# Mutating a minibinder against a FeoA-like protein

The target was the ferrous iron transporter FeoA-like domain-containing protein from Chromatiaceae.

Target sequence: MADDNTLVRVCTLLGGRQLVRRLTELGLNQGAELRVVQRQGGGLIVARGETRIALGGGMAAKILVTDAAIA

Starting minibinder sequence: SPERQMRIIVNVHVALMNLITRLMARQKKGEITLKEIIALVGKEVADQTRYLAKQGLDLSVKVELDKDGKQVTDYLIIIRPRPQ

Folding the sequences together gives this model.
Amino acid sequence: MADDNTLVRVCTLLGGRQLVRRLTELGLNQGAELRVVQRQGGGLIVARGETRIALGGGMAAKILVTDAAIA
Amino acid sequence: SPERQMRIIVNVHVALMNLITRLMARQKKGEITLKEIIALVGKEVADQTRYLAKQGLDLSVKVELDKDGKQVTDYLIIIRPRPQ
């Protein structure tokens, strides 16, 4: 169960070059801090600054994160 | 209010996520074509874009296709403040 407004940090991107490029353009690269706003139907809504991004389940599964409080 | 705007943003994200997810599931079952999915998603995106513009927000929606360019496999939805 992921709690709303959980602060996390991108640890690893498990996709190929194209996926990594796309996520990097959105600021979701390794080391990025983002807030989990809500999980929805296998997908994920995250916040990065003033931008809100909904990721489908395929993309969400390829972004490994850690709790930001650990870092 | 910031709370109302955040609720609007989340509601639009959820509506689009639910629509695309339902259409992807129907496509896997052979119940809907890619052309039909693009038309339905496009109509909803246009409606939500007009709504969000009244709130000072910009909407961008991308769907991901498989290697053959035939099936929708994923999506990305972005809502952010409109540039001035």

All structures and binding changes described here were predicted by a computational model rather than measured.

## Step 1: I79Q

I79Q was flagged for a large predicted loss of affinity and was discarded. The binder's Ile79, in its second strand, had formed a backbone hydrogen bond with target Arg52, whereas the variant could not be placed reliably on the target. Glutamine has the same backbone groups, so the loss may have reflected weaker support for the strand without a hydrophobic side chain.

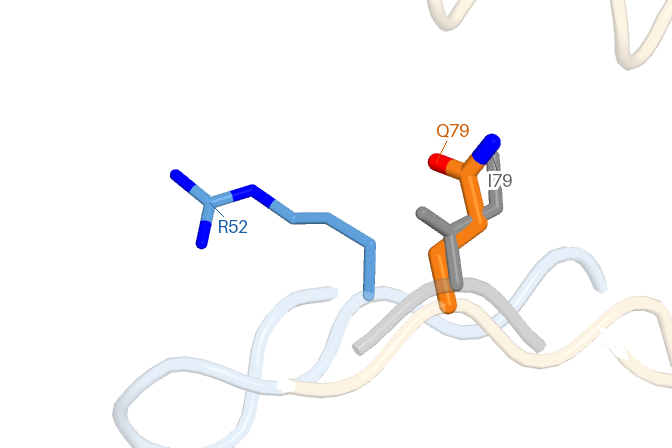
I79Q beside target Arg52, with the old side chain in gray, the new one in orange and the target in blue. Only one of the repeated predictions is pictured each time, with dashes for its possible hydrogen bonds; some don't hold up in repeat predictions, and the text doesn't count them.

## Step 2: T21S+Y75D

Judged against the working design, still the starting sequence, T21S+Y75D conferred greatly diminished predicted binding and was dropped. Binder Thr21 had only grazed target Gly41, while Tyr75 had rested against target Leu55 and Gly56, bonding to the latter backbone to backbone. No dependable complex emerged. Replacing the ring with a small, charged group was the likelier cause, although neither mutation was isolated.

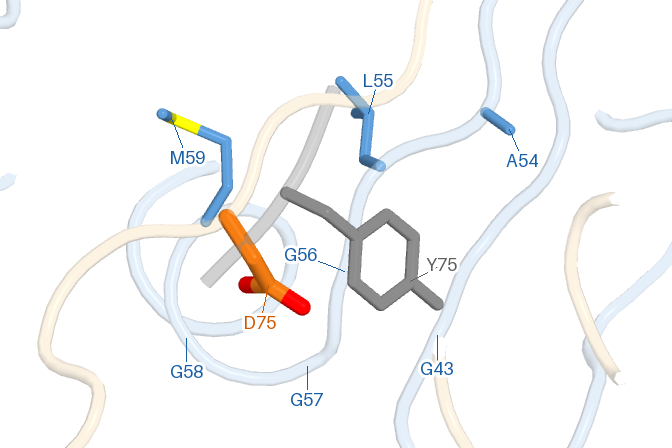
Y75D with target Gly43 and Ala54 through Met59.

## Step 3: Y75N+I78V

Y75N+I78V amounted to a large downgrade in predicted binding and was not kept. The ring at binder position 75 was again removed, and Ile78, which had lain against target Leu26 and Ile53, was shortened. Both mutations reduced nonpolar surface on the second strand, and either could have left the binder without a clear placement.

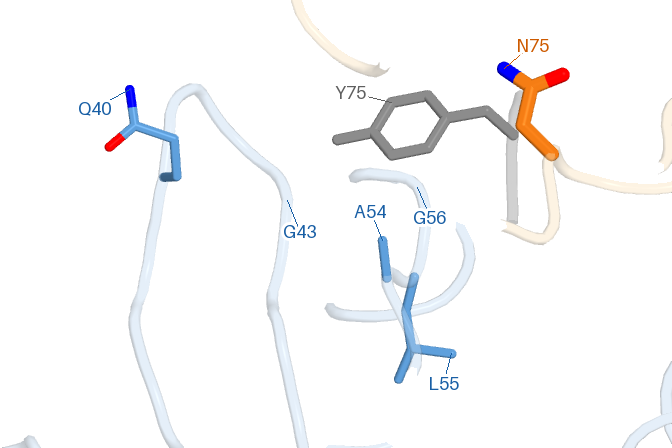
Y75N near target Ala54, Leu55 and Gly56.

## Step 4: M6Y+P81H

The M6Y+P81H variant was predicted to bind less tightly than the working design, which stayed unchanged. Binder Met6, in the first helix, had touched target Val37 and Arg52, and binder Pro81 had touched target Glu50. Aromatic rings may have fitted these sites poorly, but the modelled complex was too uncertain to tell.

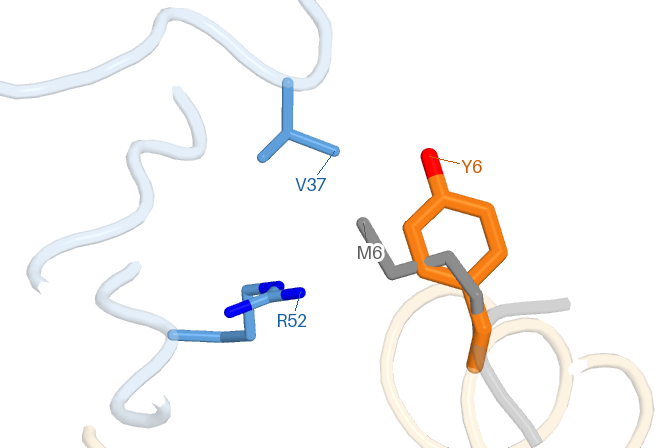
M6Y beside target Val37 and Arg52.

## Step 5: Q55H+K62R

The predicted interface of Q55H+K62R was likely better than that of the working design, and both mutations were carried forward. Binder position 55 made no lasting target contact before or after. In the binder's first strand, Lys62 had made none either, but Arg62 lay against target Arg22. Arginines can stack despite their like charges, which may have helped, though the gain could not be assigned to either mutation alone.

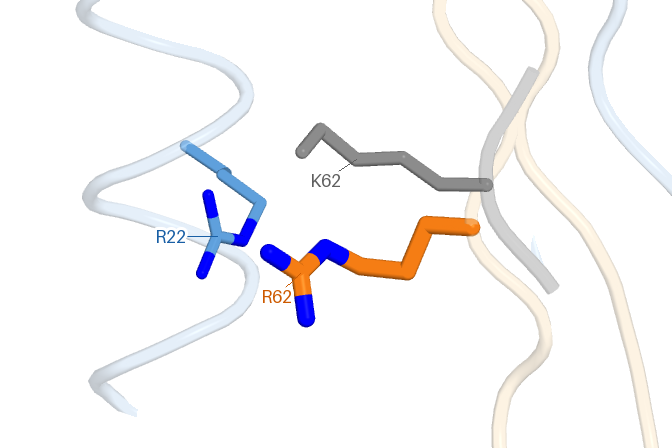
K62R beside target Arg22.

## Step 6: L76T+P81R

L76T+P81R was flagged for a predicted loss of affinity and was set aside. Binder Leu76 had covered target Leu26 and Met59, a hydrophobic patch probably less suited to small, polar threonine. Arginine in place of binder Pro81 might have paired with target Glu50, but no reliable complex supported that idea.

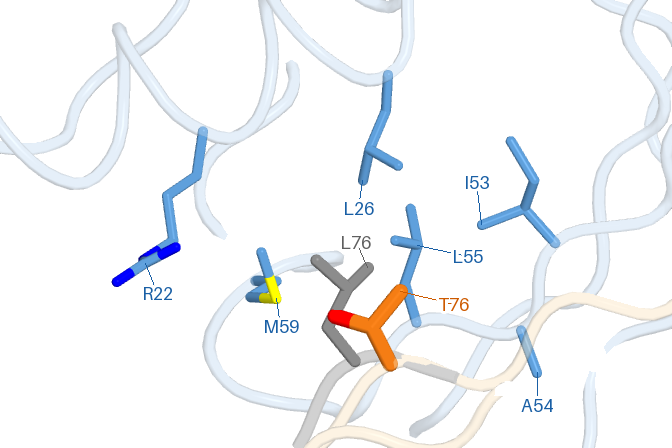
L76T near target Arg22, Leu26 and Met59.

## Step 7: L76D

Compared with the working design, L76D conferred diminished predicted binding and was rejected. Binder Asp76 gained a salt bridge to target Arg22 and still touched Met59, but lost leucine's contact with Leu26. Binder Glu64 and Tyr75 also parted from target Met59 and Ala54, respectively. The new charge pair apparently did not repay the lost hydrophobic packing.

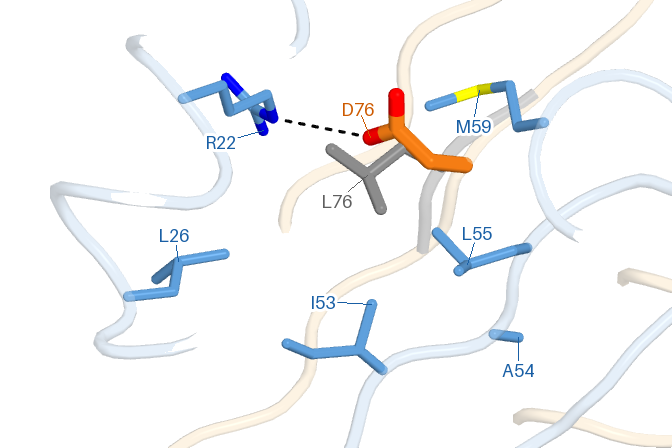
L76D near target Arg22, Leu26 and Met59.

## Step 8: H13L+I78T

H13L+I78T represented a severe downgrade in predicted binding and was discarded. Binder His13 had nestled among target Ile45, Arg52, Ile53 and Ala54, hydrogen bonding to the Arg52 backbone, which a leucine side chain cannot do. Binder Thr78 offered less hydrophobic surface for target Leu26 and Ile53. Either change could have explained why the variant found no convincing fit.

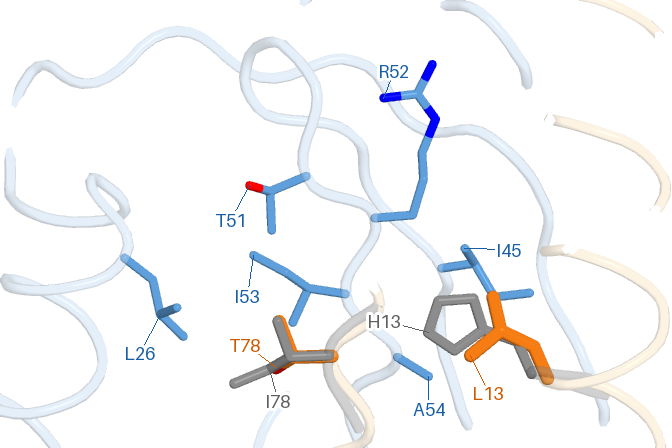
H13L+I78T laid onto the earlier design's pose, with target Leu26, Ile45 and Thr51 through Ala54.

## Step 9: E64Q+I78R

The E64Q+I78R variant was expected to bind far less tightly than the working design and was dropped. Binder Glu64 had touched target Met59, and glutamine removed its charge. Arginine at binder position 78 brought a long, charged chain to the site facing target Leu26 and Ile53. That mismatch was a plausible cause, but the variant's placement was unresolved and the two effects were inseparable.

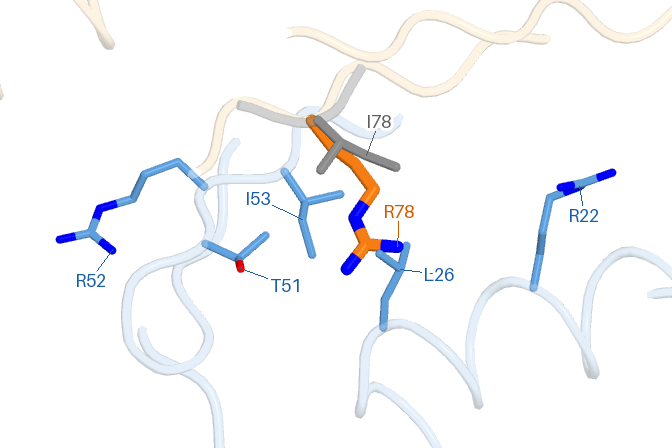
I78R laid onto the earlier design's pose, near target Arg22, Leu26 and Ile53.

## Step 10: I77Y

The modelled interface of I77Y was likely much worse than that of the working design, so isoleucine stayed. Binder Ile77 had both leaned on target Ala54 and formed a backbone hydrogen bond with it. Tyrosine yielded no trustworthy complex, suggesting that its ring was too bulky for this close pairing of strands.

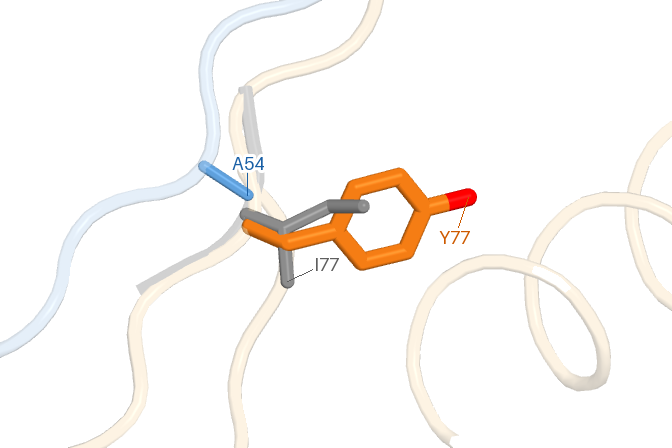
I77Y beside target Ala54.

## Step 11: V14T+I77Y

V14T+I77Y was flagged for a steep fall in predicted affinity and was not adopted. Binder Val14 had rested against target Gln40, and the binder again lacked a clear placement. Because I77Y alone had been similarly damaging, the result revealed little about threonine at position 14, except that it provided no rescue.

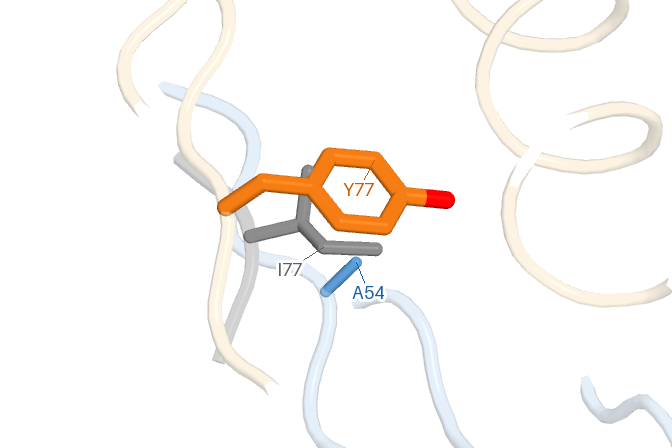
I77Y in the double variant, beside target Ala54.

## Step 12: D74E+Y75F

Judged against the working design, D74E+Y75F conferred essentially no change in predicted binding and was not retained. Binder Asp74 had hydrogen bonded to the backbone of target Gly58 and Met59. The longer Glu74 touched those residues and instead formed a salt bridge with the target's Lys62. Binder Phe75 kept the backbone bond to target Gly56 but traded contacts with Ala54 and Leu55 for Gly57.

Among other shifts, binder Thr73 gained a backbone bond to target Gly58, and binder Glu64 moved from target Met59 to Leu19 and Arg22. Gains and losses seemed to balance, and the tyrosine hydroxyl appeared dispensable in this setting.

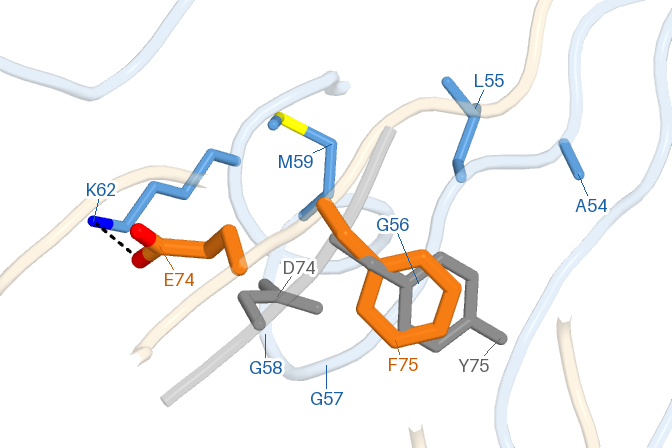
D74E+Y75F with target Ala54 through Met59 and Lys62.

## Step 13: M6E

M6E amounted to an upgrade in predicted binding and joined the working design. Binder Met6 had simply rested against target Arg52, whereas Glu6 formed salt bridges with both Arg35 and Arg52. As the only mutation, it accounted for the gain, probably because a carboxylate complemented this positively charged patch better than a neutral chain.

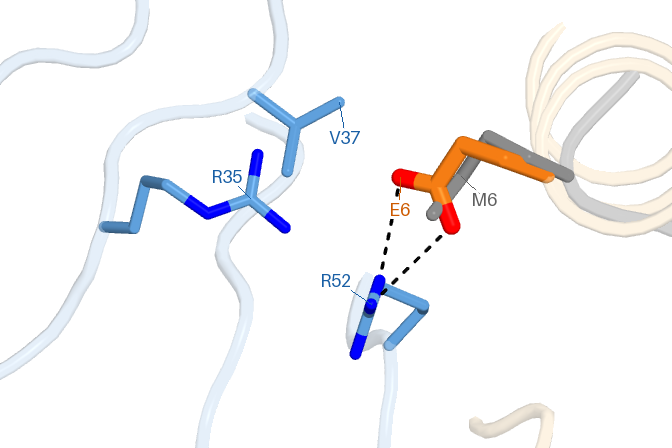
M6E with target Arg35, Val37 and Arg52.

## Step 14: M17I+D74E

The M17I+D74E variant was predicted to bind about as tightly as the working design and was passed over. Binder Ile17 preserved methionine's contacts with target Gln40, Gly43, Ile45 and Ala54, suggesting that another hydrophobic residue could serve there. Binder Glu74 again exchanged hydrogen bonds to the target backbone for a salt bridge to target Lys62. Elsewhere, binder Leu76 reached target Leu23, while the losses included binder Glu6's bridge to target Arg35.

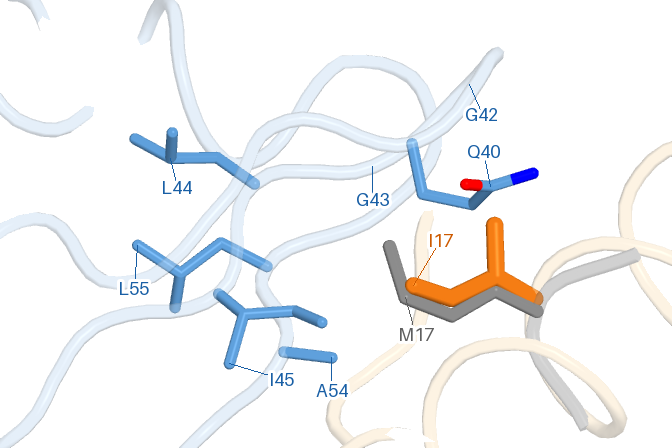
M17I among target Gln40, Gly43, Ile45 and Ala54.

## Step 15: K29A+I38K

The computed interface of K29A+I38K was likely better than that of the working design, and both mutations were kept. Positions 29 and 38, in the binder's first and second helices, had no persistent target contact before or after. The only new contact joined binder Met17 to target Leu44, so the contacts left the gain largely unexplained.

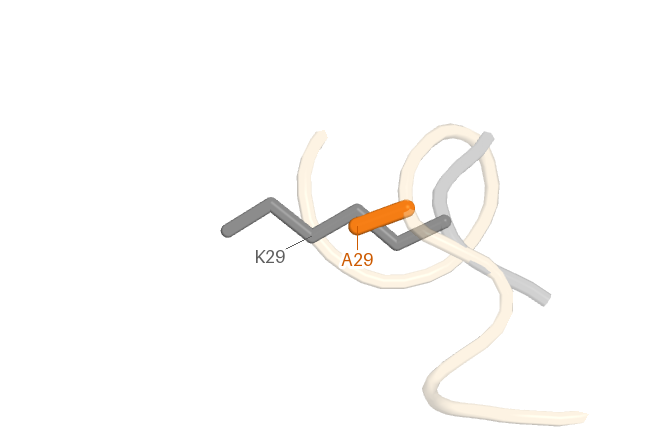
K29A, with no target residue close enough to be drawn.

## Step 16: M17N+I79V

M17N+I79V was flagged for a large predicted affinity loss and was rejected. Binder Met17 had spanned target Gln40, Gly43, Leu44, Ile45 and Ala54, a largely nonpolar surface that short, polar asparagine probably covered poorly. However, valine also trimmed binder Ile79, the backbone partner of target Arg52, and may have contributed. The variant had no well-defined binding arrangement.

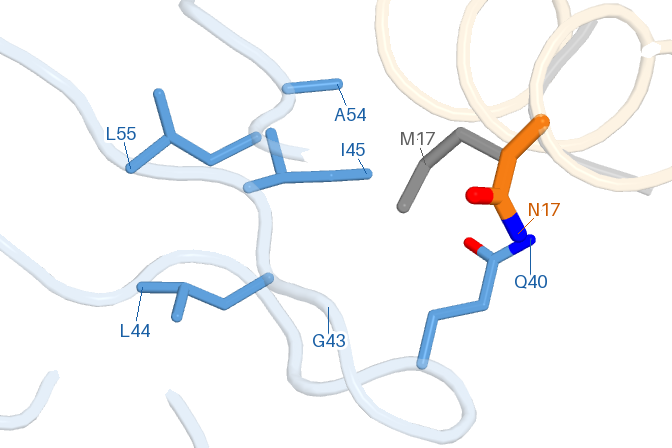
M17N among target Gln40, Gly43, Leu44, Ile45 and Ala54.

## Step 17: A15K+I37V

Relative to the working design, A15K+I37V conferred no appreciable change in predicted binding and was left out. Neither of these helical binder positions engaged the target consistently, with old or new side chains, which fitted the neutral result.

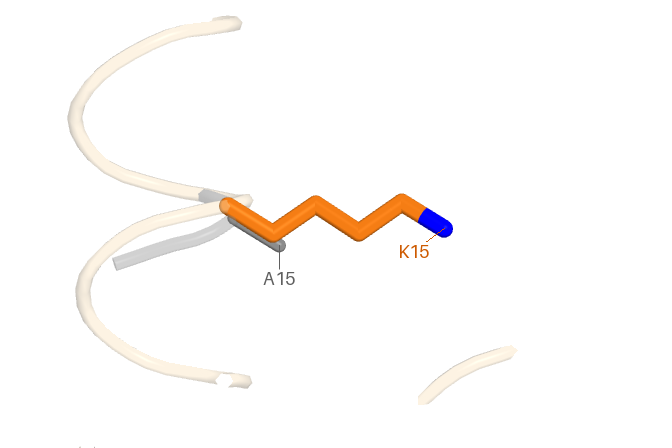
A15K, with no target residue near enough to show.

## Step 18: Q27L+K43R

Q27L+K43R was roughly neutral for predicted binding and was not carried forward. Both sites lay in the binder's helices and remained without stable target contacts. Binder Met17 lost touch with target Leu44, and binder Asp74 lost its hydrogen bond to target Gly57, suggesting that neither interaction was decisive.

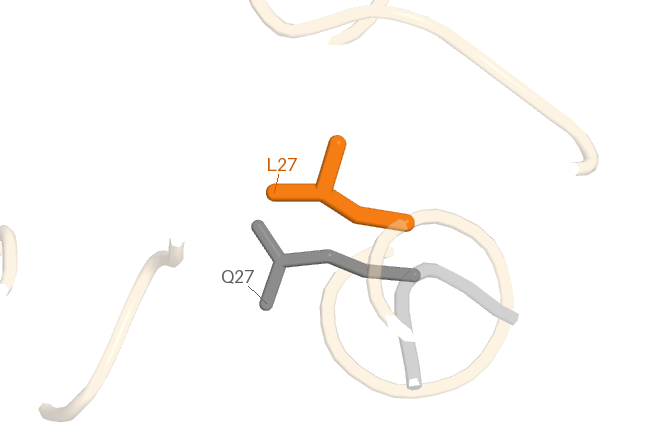
Q27L, with no target residue within drawing range.

## Step 19: E6R+R80G

The E6R+R80G variant was expected to bind much less tightly than the working design and was discarded. Binder Arg6 lost glutamate's salt bridges to target Arg35 and Arg52 and found no lasting replacement, consistent with charge repulsion. Binder Arg80 had lain against target Thr51, whereas Gly80 only brushed Glu50 and Thr51. Glycine may also have loosened the strand, so the charge reversal could not take all the blame.

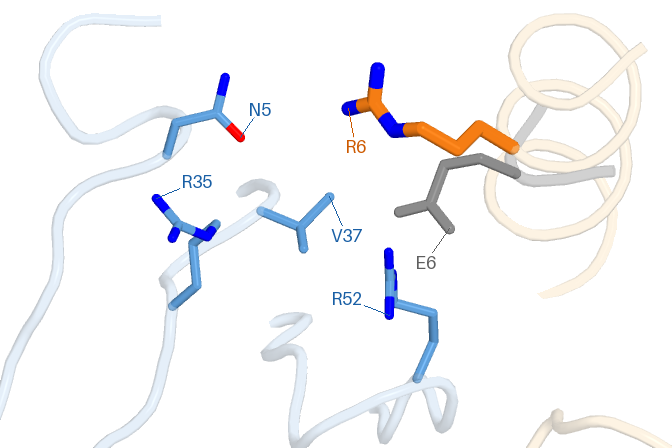
E6R with target Asn5, Arg35, Val37 and Arg52.

## The design carrying M6E+K29A+I38K+Q55H+K62R

The best design combined the mutations of steps 5, 13 and 15 and was predicted to bind far better than the starting sequence.

Final sequence: SPERQERIIVNVHVALMNLITRLMARQKAGEITLKEIKALVGKEVADQTRYLAKHGLDLSVRVELDKDGKQVTDYLIIIRPRPQ

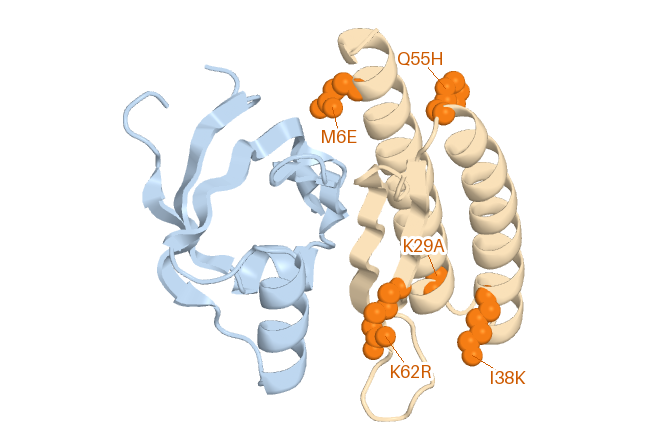
The final complex, with the target in pale blue, the binder in pale orange and side chains differing from the start as orange spheres.

## What the predictions favored

The predictions favored a binder whose second strand ran along the target, with backbone hydrogen bonds from binder Tyr75, Ile77 and Ile79 to target Gly56, Ala54 and Arg52, respectively. The preferred side chains were an acid at 74, an aromatic ring at 75, leucine at 76 and isoleucines at 77 through 79. Positions 76 and 78 covered the hydrophobic patch formed by target Leu26, Ile53 and Met59.

On the binder's first helix, they favored glutamate at 6 facing target Arg35 and Arg52, histidine at 13 bonding to the Arg52 backbone, and a hydrophobic residue at 17 over target Ile45 and Ala54. Binder Ala29, Lys38, His55 and Arg62 were favored only in pairs, and the preferences at 13, 17, 74, 75 and 78 likewise rested on double mutations.

The clearest things to avoid were aspartate at 76, even with a new salt bridge, a bulky ring at 77 and glutamine at 79. Paired mutations also argued against positive charge at 6, small polar residues at 17 or 75, and smaller or charged residues at 78.